# A minibinder against an AsnC family transcriptional regulator

The target was an AsnC family transcriptional regulator from a Chloroflexota bacterium.

Target sequence: MRGYVLVGTDVGAARGVTKGLERIETEHCKILSVDTVTGQYDVIVQLEAASLDELGRAITEDVATINGVVSTLTCLVVNLS

Starting binder sequence: NSSRWRLVEDLYIEDDEDAIEAYALARRGRKEIVLSAAVRNPTPEQREEVKRLGREVAEFLRRLARQ

Predicted starting complex, target first:
């Protein structure tokens, strides 16, 4: 299961949050990419996990807990081919 | 206390001709998470998949809120 996590940060926190996201080591997921972006959100993270349950644990325990993270919106990848 | 995740929106499904969206929302203190699946101009198979994901998201957030 894959998801794109759109991360909102505190003012001036995007660089530190990006570095924190890149250093995640967790059993719940694999970090596929981390990008600092322009627009309404500040960082985009692509995660891969064995299940929705593991993906949710990664978001709540490993992503949302990073200092400077204020909000996340996770867009789940739907395989429709 | 403010260190617990609370379910703010259990499961919301909006399913109409042009789009389907399912999401749930939890909050802990000032932090907010949304888990979402959405498809524009969905096929029947896409509608079913979004509904399944929505139910799984809601079940996950209910368990989270009970911790």
């Amino acid at each position: 299961m894959r998801g794109y996590v759109l991360v909102g940060t505190d003012v001036g926190a995007a660089r530190g949050v990006t570095k924190g996201l890149e250093r995640i080591e967790t059993e719940h997921c694999k970090i596929l990419s981390v990008d600092t972006v322009t627009g309404q959100y500040d960082v985009i993270v692509q995660l891969e996990a064995a299940s929705l349950d593991e993906l949710g644990r990664a978001i709540t325990e490993d992503v949302a807990t990073i200092n400077g993270v204020v909000s996340t919106l996770t867009c789940l990848v739907v395989n429709l081919s | 206390n403010s260190s617990r995740w609370r379910l703010v929106e259990d499961l919301y499904i909006e399913d109409d001709e042009d789009a389907i969206e399912a999401y749930a929302l939890a909050r802990r203190g000032r932090k907010e998470i949304v888990l979402s699946a959405a498809v524009r101009n969905p096929t029947p198979e896409q509608r079913e998949e979004v509904k399944r994901l929505g139910r799984e998201v809601a079940e996950f957030l209910r368990r989270l809120a009970r911790q």

All structures and outcomes here were predicted by computation, and none was measured in an experiment.

## The pairing strand

Round 1 put glutamine in place of Val34 and alanine in place of Arg66 in the starting binder. Val34, on a strand, made backbone hydrogen bonds with target Thr72 and Thr74 and lay against target Leu73. Arg66, on the binder's helix, had no lasting contact with the target. Set against the starting design, the variant was predicted to bind better, and it became the current lead.

Gln34 kept the valine's contacts, as one might expect when the hydrogen bonds belong to the backbone, and binder Leu35 gained a contact with target Thr74. That packing may have helped, but the gain could not be assigned to either mutation alone.

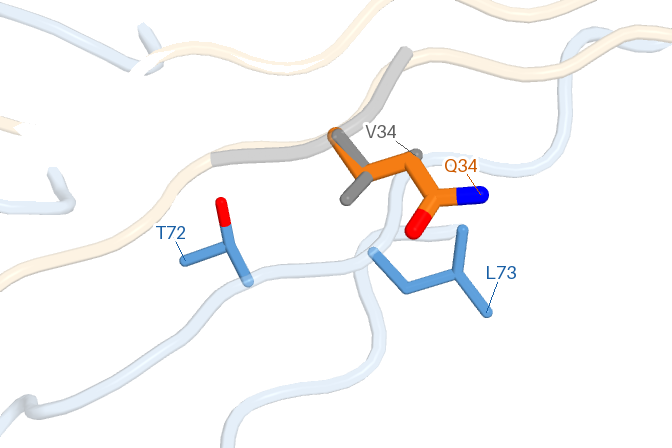
Glutamine (orange) in place of binder Val34 (gray), with target Thr72 and Leu73 in blue. Each close-up shows one of several predicted models, with close polar atoms joined by dashes; only those that persist from model to model count as bonds in the text.

Round 2 tried serine in place of Ile33, a strand residue that grazed target Ile59, Thr60, Ala64 and Thr72. With this mutation, affinity was expected to fall sharply, and the isoleucine stayed. The variant could not be placed reliably on the target. Light as its contacts were, the isoleucine probably supplied nonpolar bulk that a small, polar serine could not, either at the interface or within the binder's own fold.

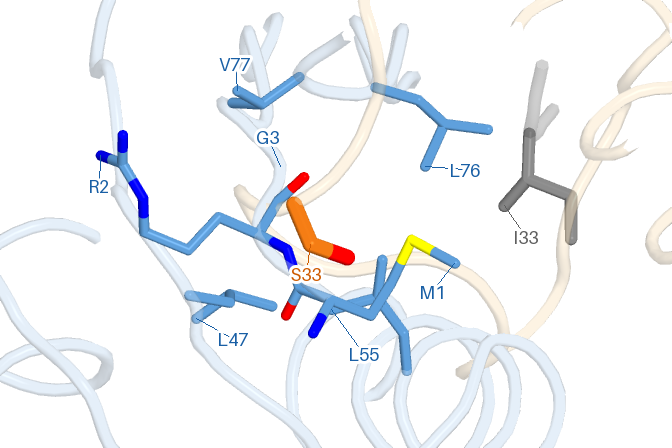
Serine in place of binder Ile33, overlaid on the earlier pose, with target residues including Met1, Leu55 and Leu76.

## The helix face and the strand beside it

Round 3 put alanine in place of Val57, a helix residue resting on target Leu52. The binder carrying it outperformed the current lead in predicted binding and took over as lead.

Ala57 still reached target Leu52, while binder Ile33 now packed against target Ile59 and Thr60. Binder Trp5 and Lys31 lost their packing on target Ala64, as did binder Leu35 on target Ile59. The smaller side chain may have let the binder settle into a better fit against the target's helix.

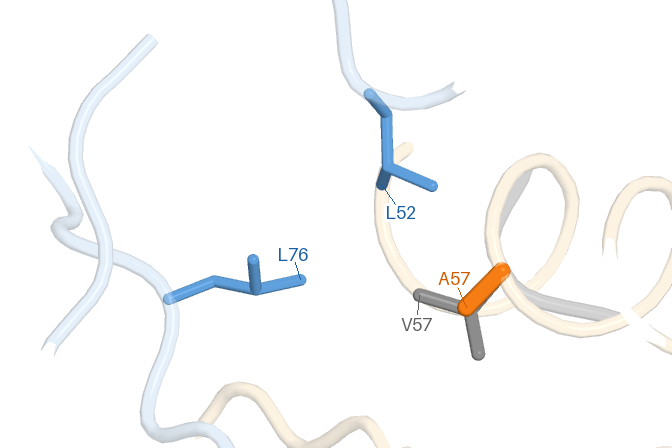
Alanine in place of binder Val57, with target Leu52 and Leu76.

Round 4 introduced asparagine in place of both Ala37 and Val50. The strand's Ala37 sat against target Leu76, and the helix's Val50 just brushed target Val78. Compared with the current lead, the variant ranked far lower for predicted binding and was dropped. No dependable binding arrangement emerged. Polar amides are costly to bury against leucine and valine, which offers a likely reason, though either mutation could have been responsible.

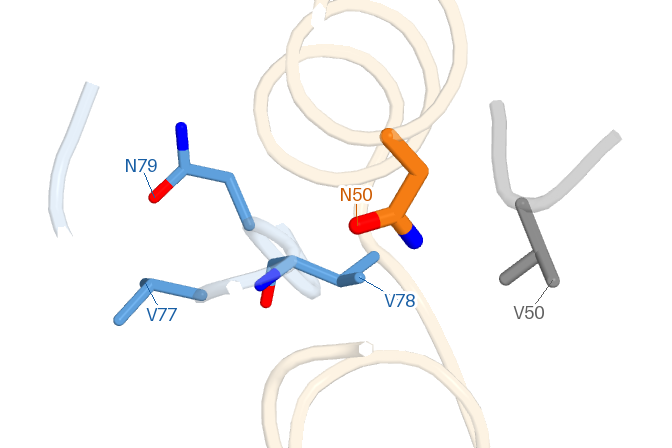
Asparagine in place of binder Val50, overlaid on the earlier pose, with target Val77, Val78 and Asn79.

Round 5 combined lysine in place of Ala57 with tyrosine in place of Phe60. Ala57 touched target Leu52, and Phe60 lay over Asp53, Gly56 and Arg57 of the target's helix. Modelled binding proved far inferior to that of the current lead, so neither was kept. The variant's position on the target was uncertain. A long, charged lysine seemed a poor match for a site where alanine had beaten valine, but its effect could not be separated from that of the tyrosine's hydroxyl.

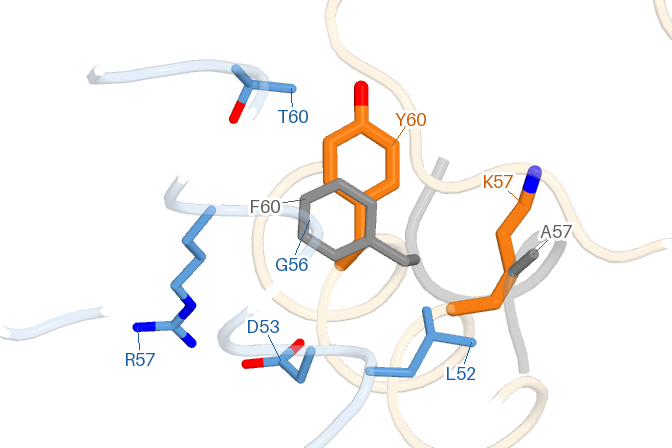
Lysine in place of binder Ala57 and tyrosine in place of Phe60, overlaid on the earlier pose, with target Leu52, Asp53, Gly56, Arg57 and Thr60.

Round 6 placed two mutations on the strand, valine in place of Ile33 and isoleucine in place of Leu35. Ile33 was packing against target Ile59, Thr60 and Ala64, and Leu35 against target Thr74. With the pair, affinity was predicted to increase, and this variant became the current lead.

Val33 held on to target Ile59 and Thr60, and Ile35 touched target Leu76 as well as Thr74. Binder Trp5 regained target Thr60 and Ala64, and binder Lys31 again packed on that alanine. In exchange, binder Leu53 lost target Met1 and binder Phe60 lost target Thr60. Isoleucine, branched at its beta carbon, generally suits a strand better than leucine, and the shorter valine may have made room for the tryptophan. Their separate shares remained unknown.

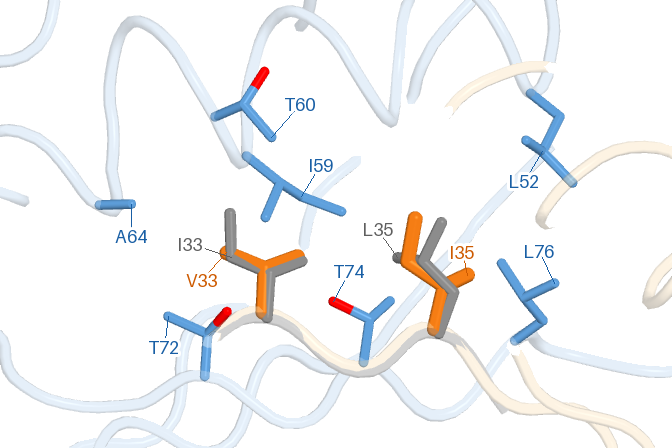
Valine in place of binder Ile33 and isoleucine in place of Leu35, with target residues including Ile59, Thr60, Thr74 and Leu76.

Round 7 tried alanine in place of the new Ile35, which spanned target Thr74 and Leu76. This binder fell far short of the current lead in computed binding, and isoleucine was retained. No convincing complex was obtained. A lone methyl group presumably left a gap where the larger side chain had filled in against the target's strand.

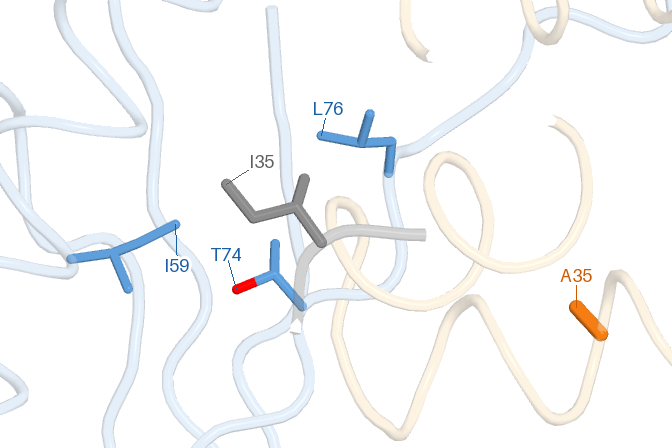
Alanine in place of binder Ile35, overlaid on the earlier pose, with target Ile59, Thr74 and Leu76.

## Around the target's C-terminal segment and Leu52

Round 8 put glutamine in place of Val39, a strand residue nestled against Val78 and Leu80 in the target's C-terminal loop. Benchmarked against the current lead, the variant came out much lower in predicted binding and was discarded. Gln39 made no persistent contact, and the binder shifted on the target. Those two hydrophobic side chains probably offered the amide nothing to replace its hydrogen bonds with water.

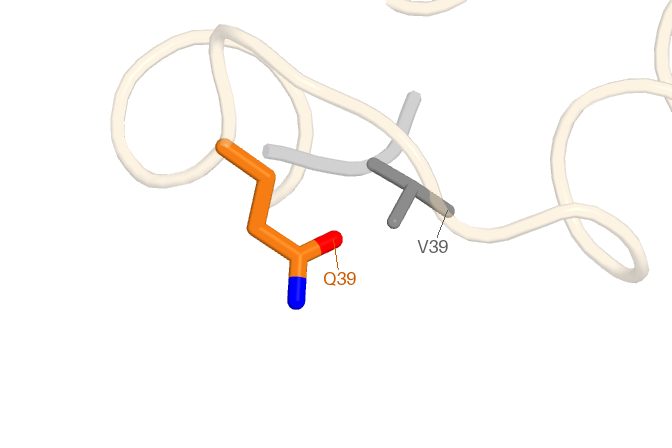
Glutamine in place of binder Val39, with the earlier binder overlaid on the new pose and no target residue near enough to draw.

Round 9 tested tyrosine in place of Glu56, a helix residue that by then only skimmed target Leu52. Set beside the current lead, the variant was predicted to bind far worse, so the glutamate remained. Tyr56 did pack against target Leu52, but binder Ala57 lost its contact with the same leucine. The ring may have propped the helix away, although that exchange alone hardly explained so large a drop.

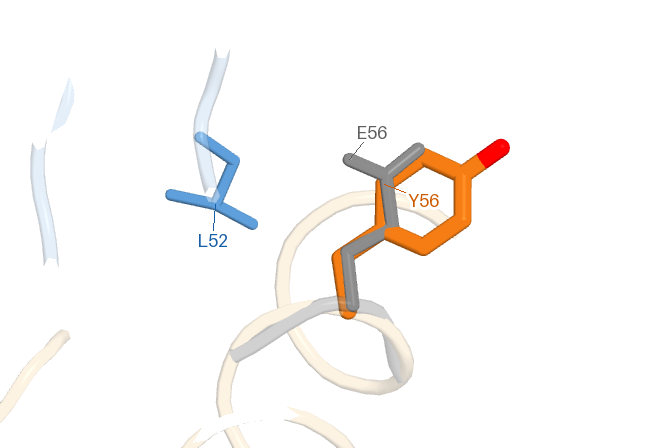
Tyrosine in place of binder Glu56, with target Leu52.

Round 10 paired tyrosine in place of Ser36 with alanine in place of Leu53. Ser36 made backbone hydrogen bonds with target Thr74 and Leu76, and Leu53 leaned on that same leucine from the binder's helix. With both mutations, affinity was expected to decrease steeply, and the lead was unchanged.

Tyr36 preserved the backbone bonds and added packing on target Leu73, and binder Glu49 gained target Val78. However, Ala53 made only glancing contact with target Leu52 and Leu76, and binder Ile35 lost target Thr74. Weaker packing around the target's strand plausibly outweighed the additions, though neither mutation was tried alone.

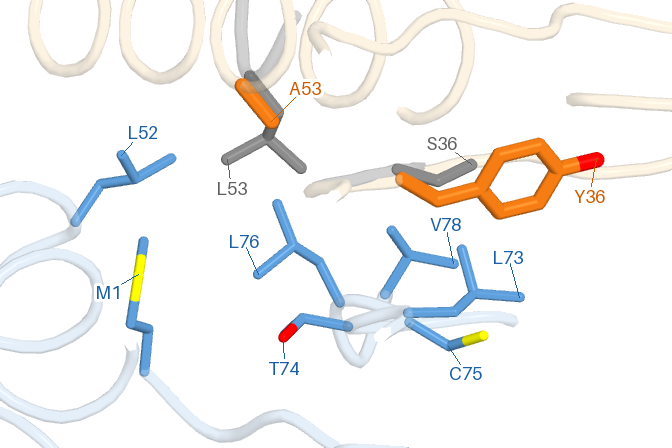
Tyrosine in place of binder Ser36 and alanine in place of Leu53, with target residues including Leu52, Leu73, Thr74 and Leu76.

## The two ends of the pairing strand

Round 11 introduced isoleucine in place of both Val33 and Val39. Val33 contacted target Ile59 and Thr60, and Val39 contacted target Val78 and Leu80. The resulting binder underperformed the current lead in predicted binding, and both valines stayed.

Ile33 added target Ala64 and binder Phe60 recovered target Thr60, but binder Trp5 lost that threonine and binder Lys31 lost a hydrogen bond to the backbone of target Ile66. Ile39 kept target Val78 but gave up Leu80. The changes around the threonine reversed those of round 6, suggesting that bulk at position 33 affected how the tryptophan sat. Either site could have caused the decline.

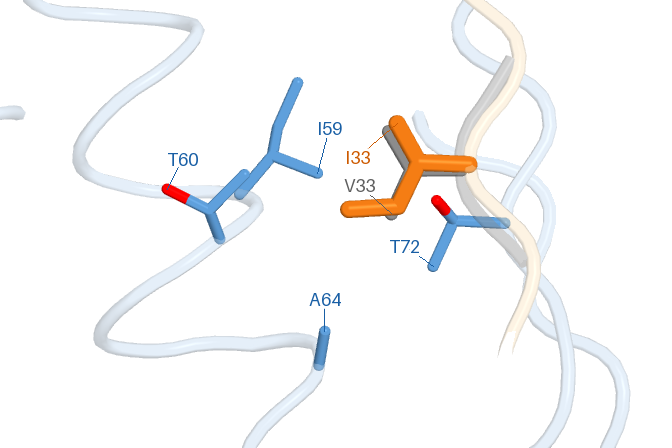
Isoleucine in place of binder Val33, with target Ile59, Thr60, Ala64 and Thr72.

Round 12 put arginine in place of Ala37 and leucine in place of Ala57. The alanines touched target Leu76 and Leu52, respectively. Against the current lead, the variant ranked far lower for modelled binding and was set aside. It had no well-defined placement on the target. Crowding was a reasonable guess, since both mutations put a large side chain where a methyl group already reached the target.

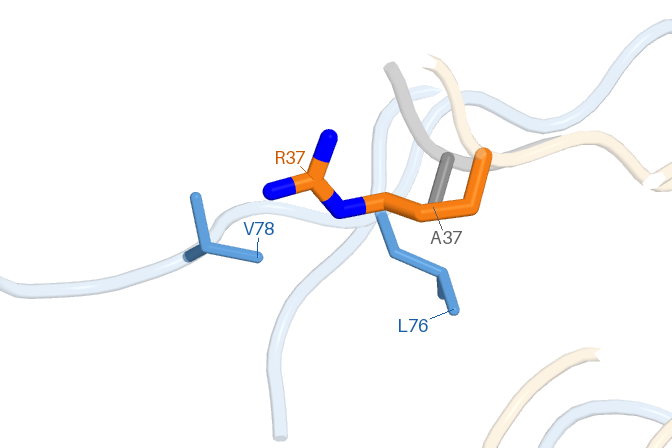
Arginine in place of binder Ala37, with target Leu76 and Val78.

Round 13 combined serine in place of Trp5 with histidine in place of Glu32. Trp5 reached from a loop onto target Thr60 and Ala64, while Glu32 paired its backbone with target Val70 and Thr72 and lay against target Ser71. Predicted binding was greatly inferior to the current lead's, and both mutations were rejected. The complex was too uncertain for its contacts to be read. Losing the tryptophan's broad ring was a plausible cause, but the histidine may also have contributed.

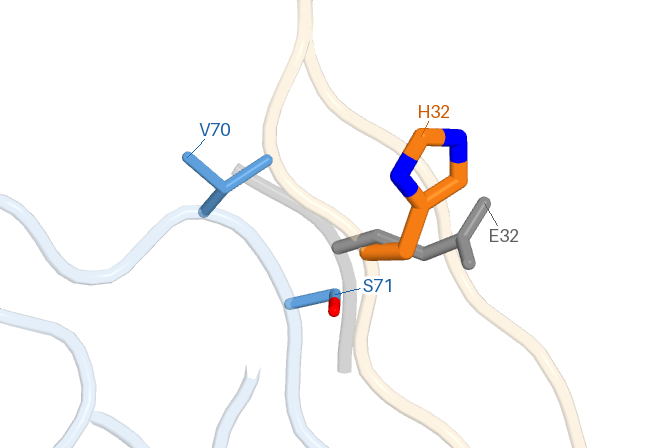
Histidine in place of binder Glu32, with target Val70 and Ser71.

Round 14 tried phenylalanine in place of Ala37 and alanine in place of Glu49. Ala37 rested on target Leu76, and the helix's Glu49 lightly touched target Val78. With these mutations, affinity was predicted to drop heavily, so the lead stood.

Phe37 still met target Leu76, and Ala49 had no stable contact. Binder Ile35, though, came off target Thr74 and Leu76, and binder Ser36 lost its backbone bond to that leucine. The ring may have wedged the paired strands apart, although its effect was not isolated.

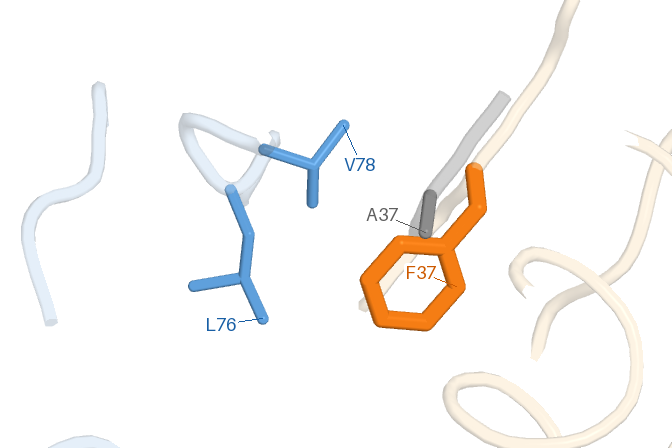
Phenylalanine in place of binder Ala37, with target Leu76 and Val78.

## Against the target's helix

Round 15 put tyrosine in place of Val33 and isoleucine in place of Glu56. Val33 sat against target Ile59 and Thr60, and Glu56 was in marginal contact with target Leu52. This binder trailed the current lead by a wide margin in computed binding and was not kept. No reliable bound structure was found. The tyrosine may have been too large for the valine's space, but the earlier replacement of Glu56 had also fared badly, so both were suspects.

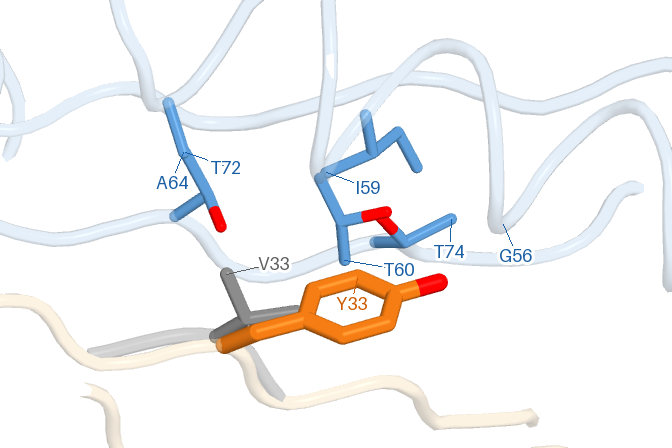
Tyrosine in place of binder Val33, with target residues including Gly56, Ile59, Thr60 and Ala64.

Round 16 used histidine in place of Val33 and phenylalanine in place of Val50. The first valine packed on target Ile59 and Thr60, and the second grazed target Val78. The variant ranked far below the current lead for predicted binding and was dropped. Its orientation on the target was unresolved. Together with the serine and tyrosine variants, this suggested that position 33 favored a compact aliphatic residue, although the added bulk at position 50 could also have mattered.

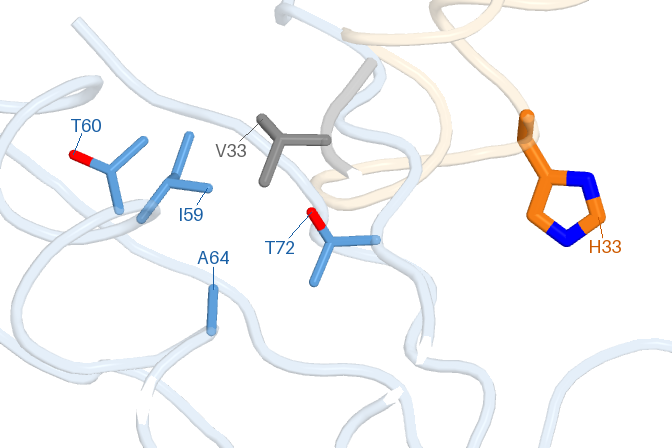
Histidine in place of binder Val33, overlaid on the earlier pose, with target Ile59, Thr60, Ala64 and Thr72.

Round 17 put glutamate in place of Phe60, whose ring covered target Asp53, Gly56 and Arg57. Set against the current lead, the variant had much weaker predicted binding, and phenylalanine was retained.

Glu60 still touched target Asp53 and Gly56 and formed a hydrogen bond to the backbone of target Arg57. However, its negative charge lay near that of the aspartate, while binder Arg63 came close to the likewise positive target Arg57. Binder Trp5 lost target Thr60, and binder Lys31 lost both its packing on target Ala64 and its bond to target Ile66. Repulsion and the loss of a flat ring over the glycine probably cost more than the new hydrogen bond returned.

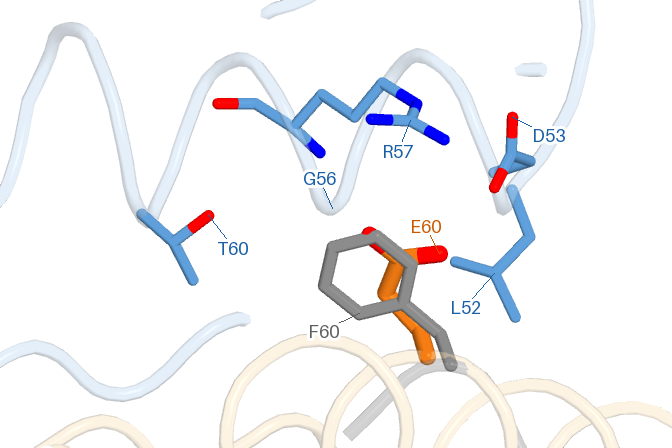
Glutamate in place of binder Phe60, with target Leu52, Asp53, Gly56, Arg57 and Thr60.

## The interface as a whole

The best design was the lead from round 6, predicted to bind far better than the starting binder. It carried valine in place of Ile33, glutamine in place of Val34, isoleucine in place of Leu35, and alanine in place of both Val57 and Arg66.

Final binder sequence: NSSRWRLVEDLYIEDDEDAIEAYALARRGRKEVQISAAVRNPTPEQREEVKRLGREAAEFLRRLAAQ

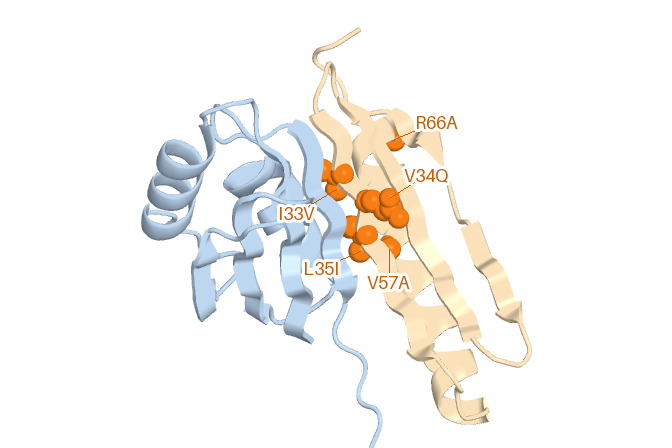
The final complex, with the target in pale blue, the binder in pale orange and the side chains that differ from the start as orange spheres.

The predictions favored a binder strand whose positions 32, 34 and 36 paired through the backbone with target Val70, Thr72, Thr74 and Leu76. The alternating side chains did best when nonpolar and closely sized: valine at 33 against target Ile59 and Thr60, isoleucine at 35 against target Thr74 and Leu76, alanine at 37 against that same leucine, and valine at 39 against target Val78 and Leu80.

On the binder's helix, they favored alanine at 57 against target Leu52 and phenylalanine at 60 over target Gly56. Binder Leu53 and the loop's Trp5 also looked worth keeping, though each was changed only in a pair. Other binder contacts were never tested by mutation, including the salt bridges from Arg30 to target Asp10 and from Arg63 to target Asp53, the hydrogen bonds from Lys31 and Gln46 to the target's backbone, and the packing of Leu64 on target Thr60.

The clearest things to avoid, each predicted from a single mutation, were serine at binder position 33, alanine at 35, glutamine at 39, tyrosine at 56 and glutamate at 60. Paired mutations argued less directly against rings at 33 and against large or polar residues at 37 and 57. Overall, the predictions favored snug hydrophobic side chains that left the strand pairing and the neighboring contacts intact.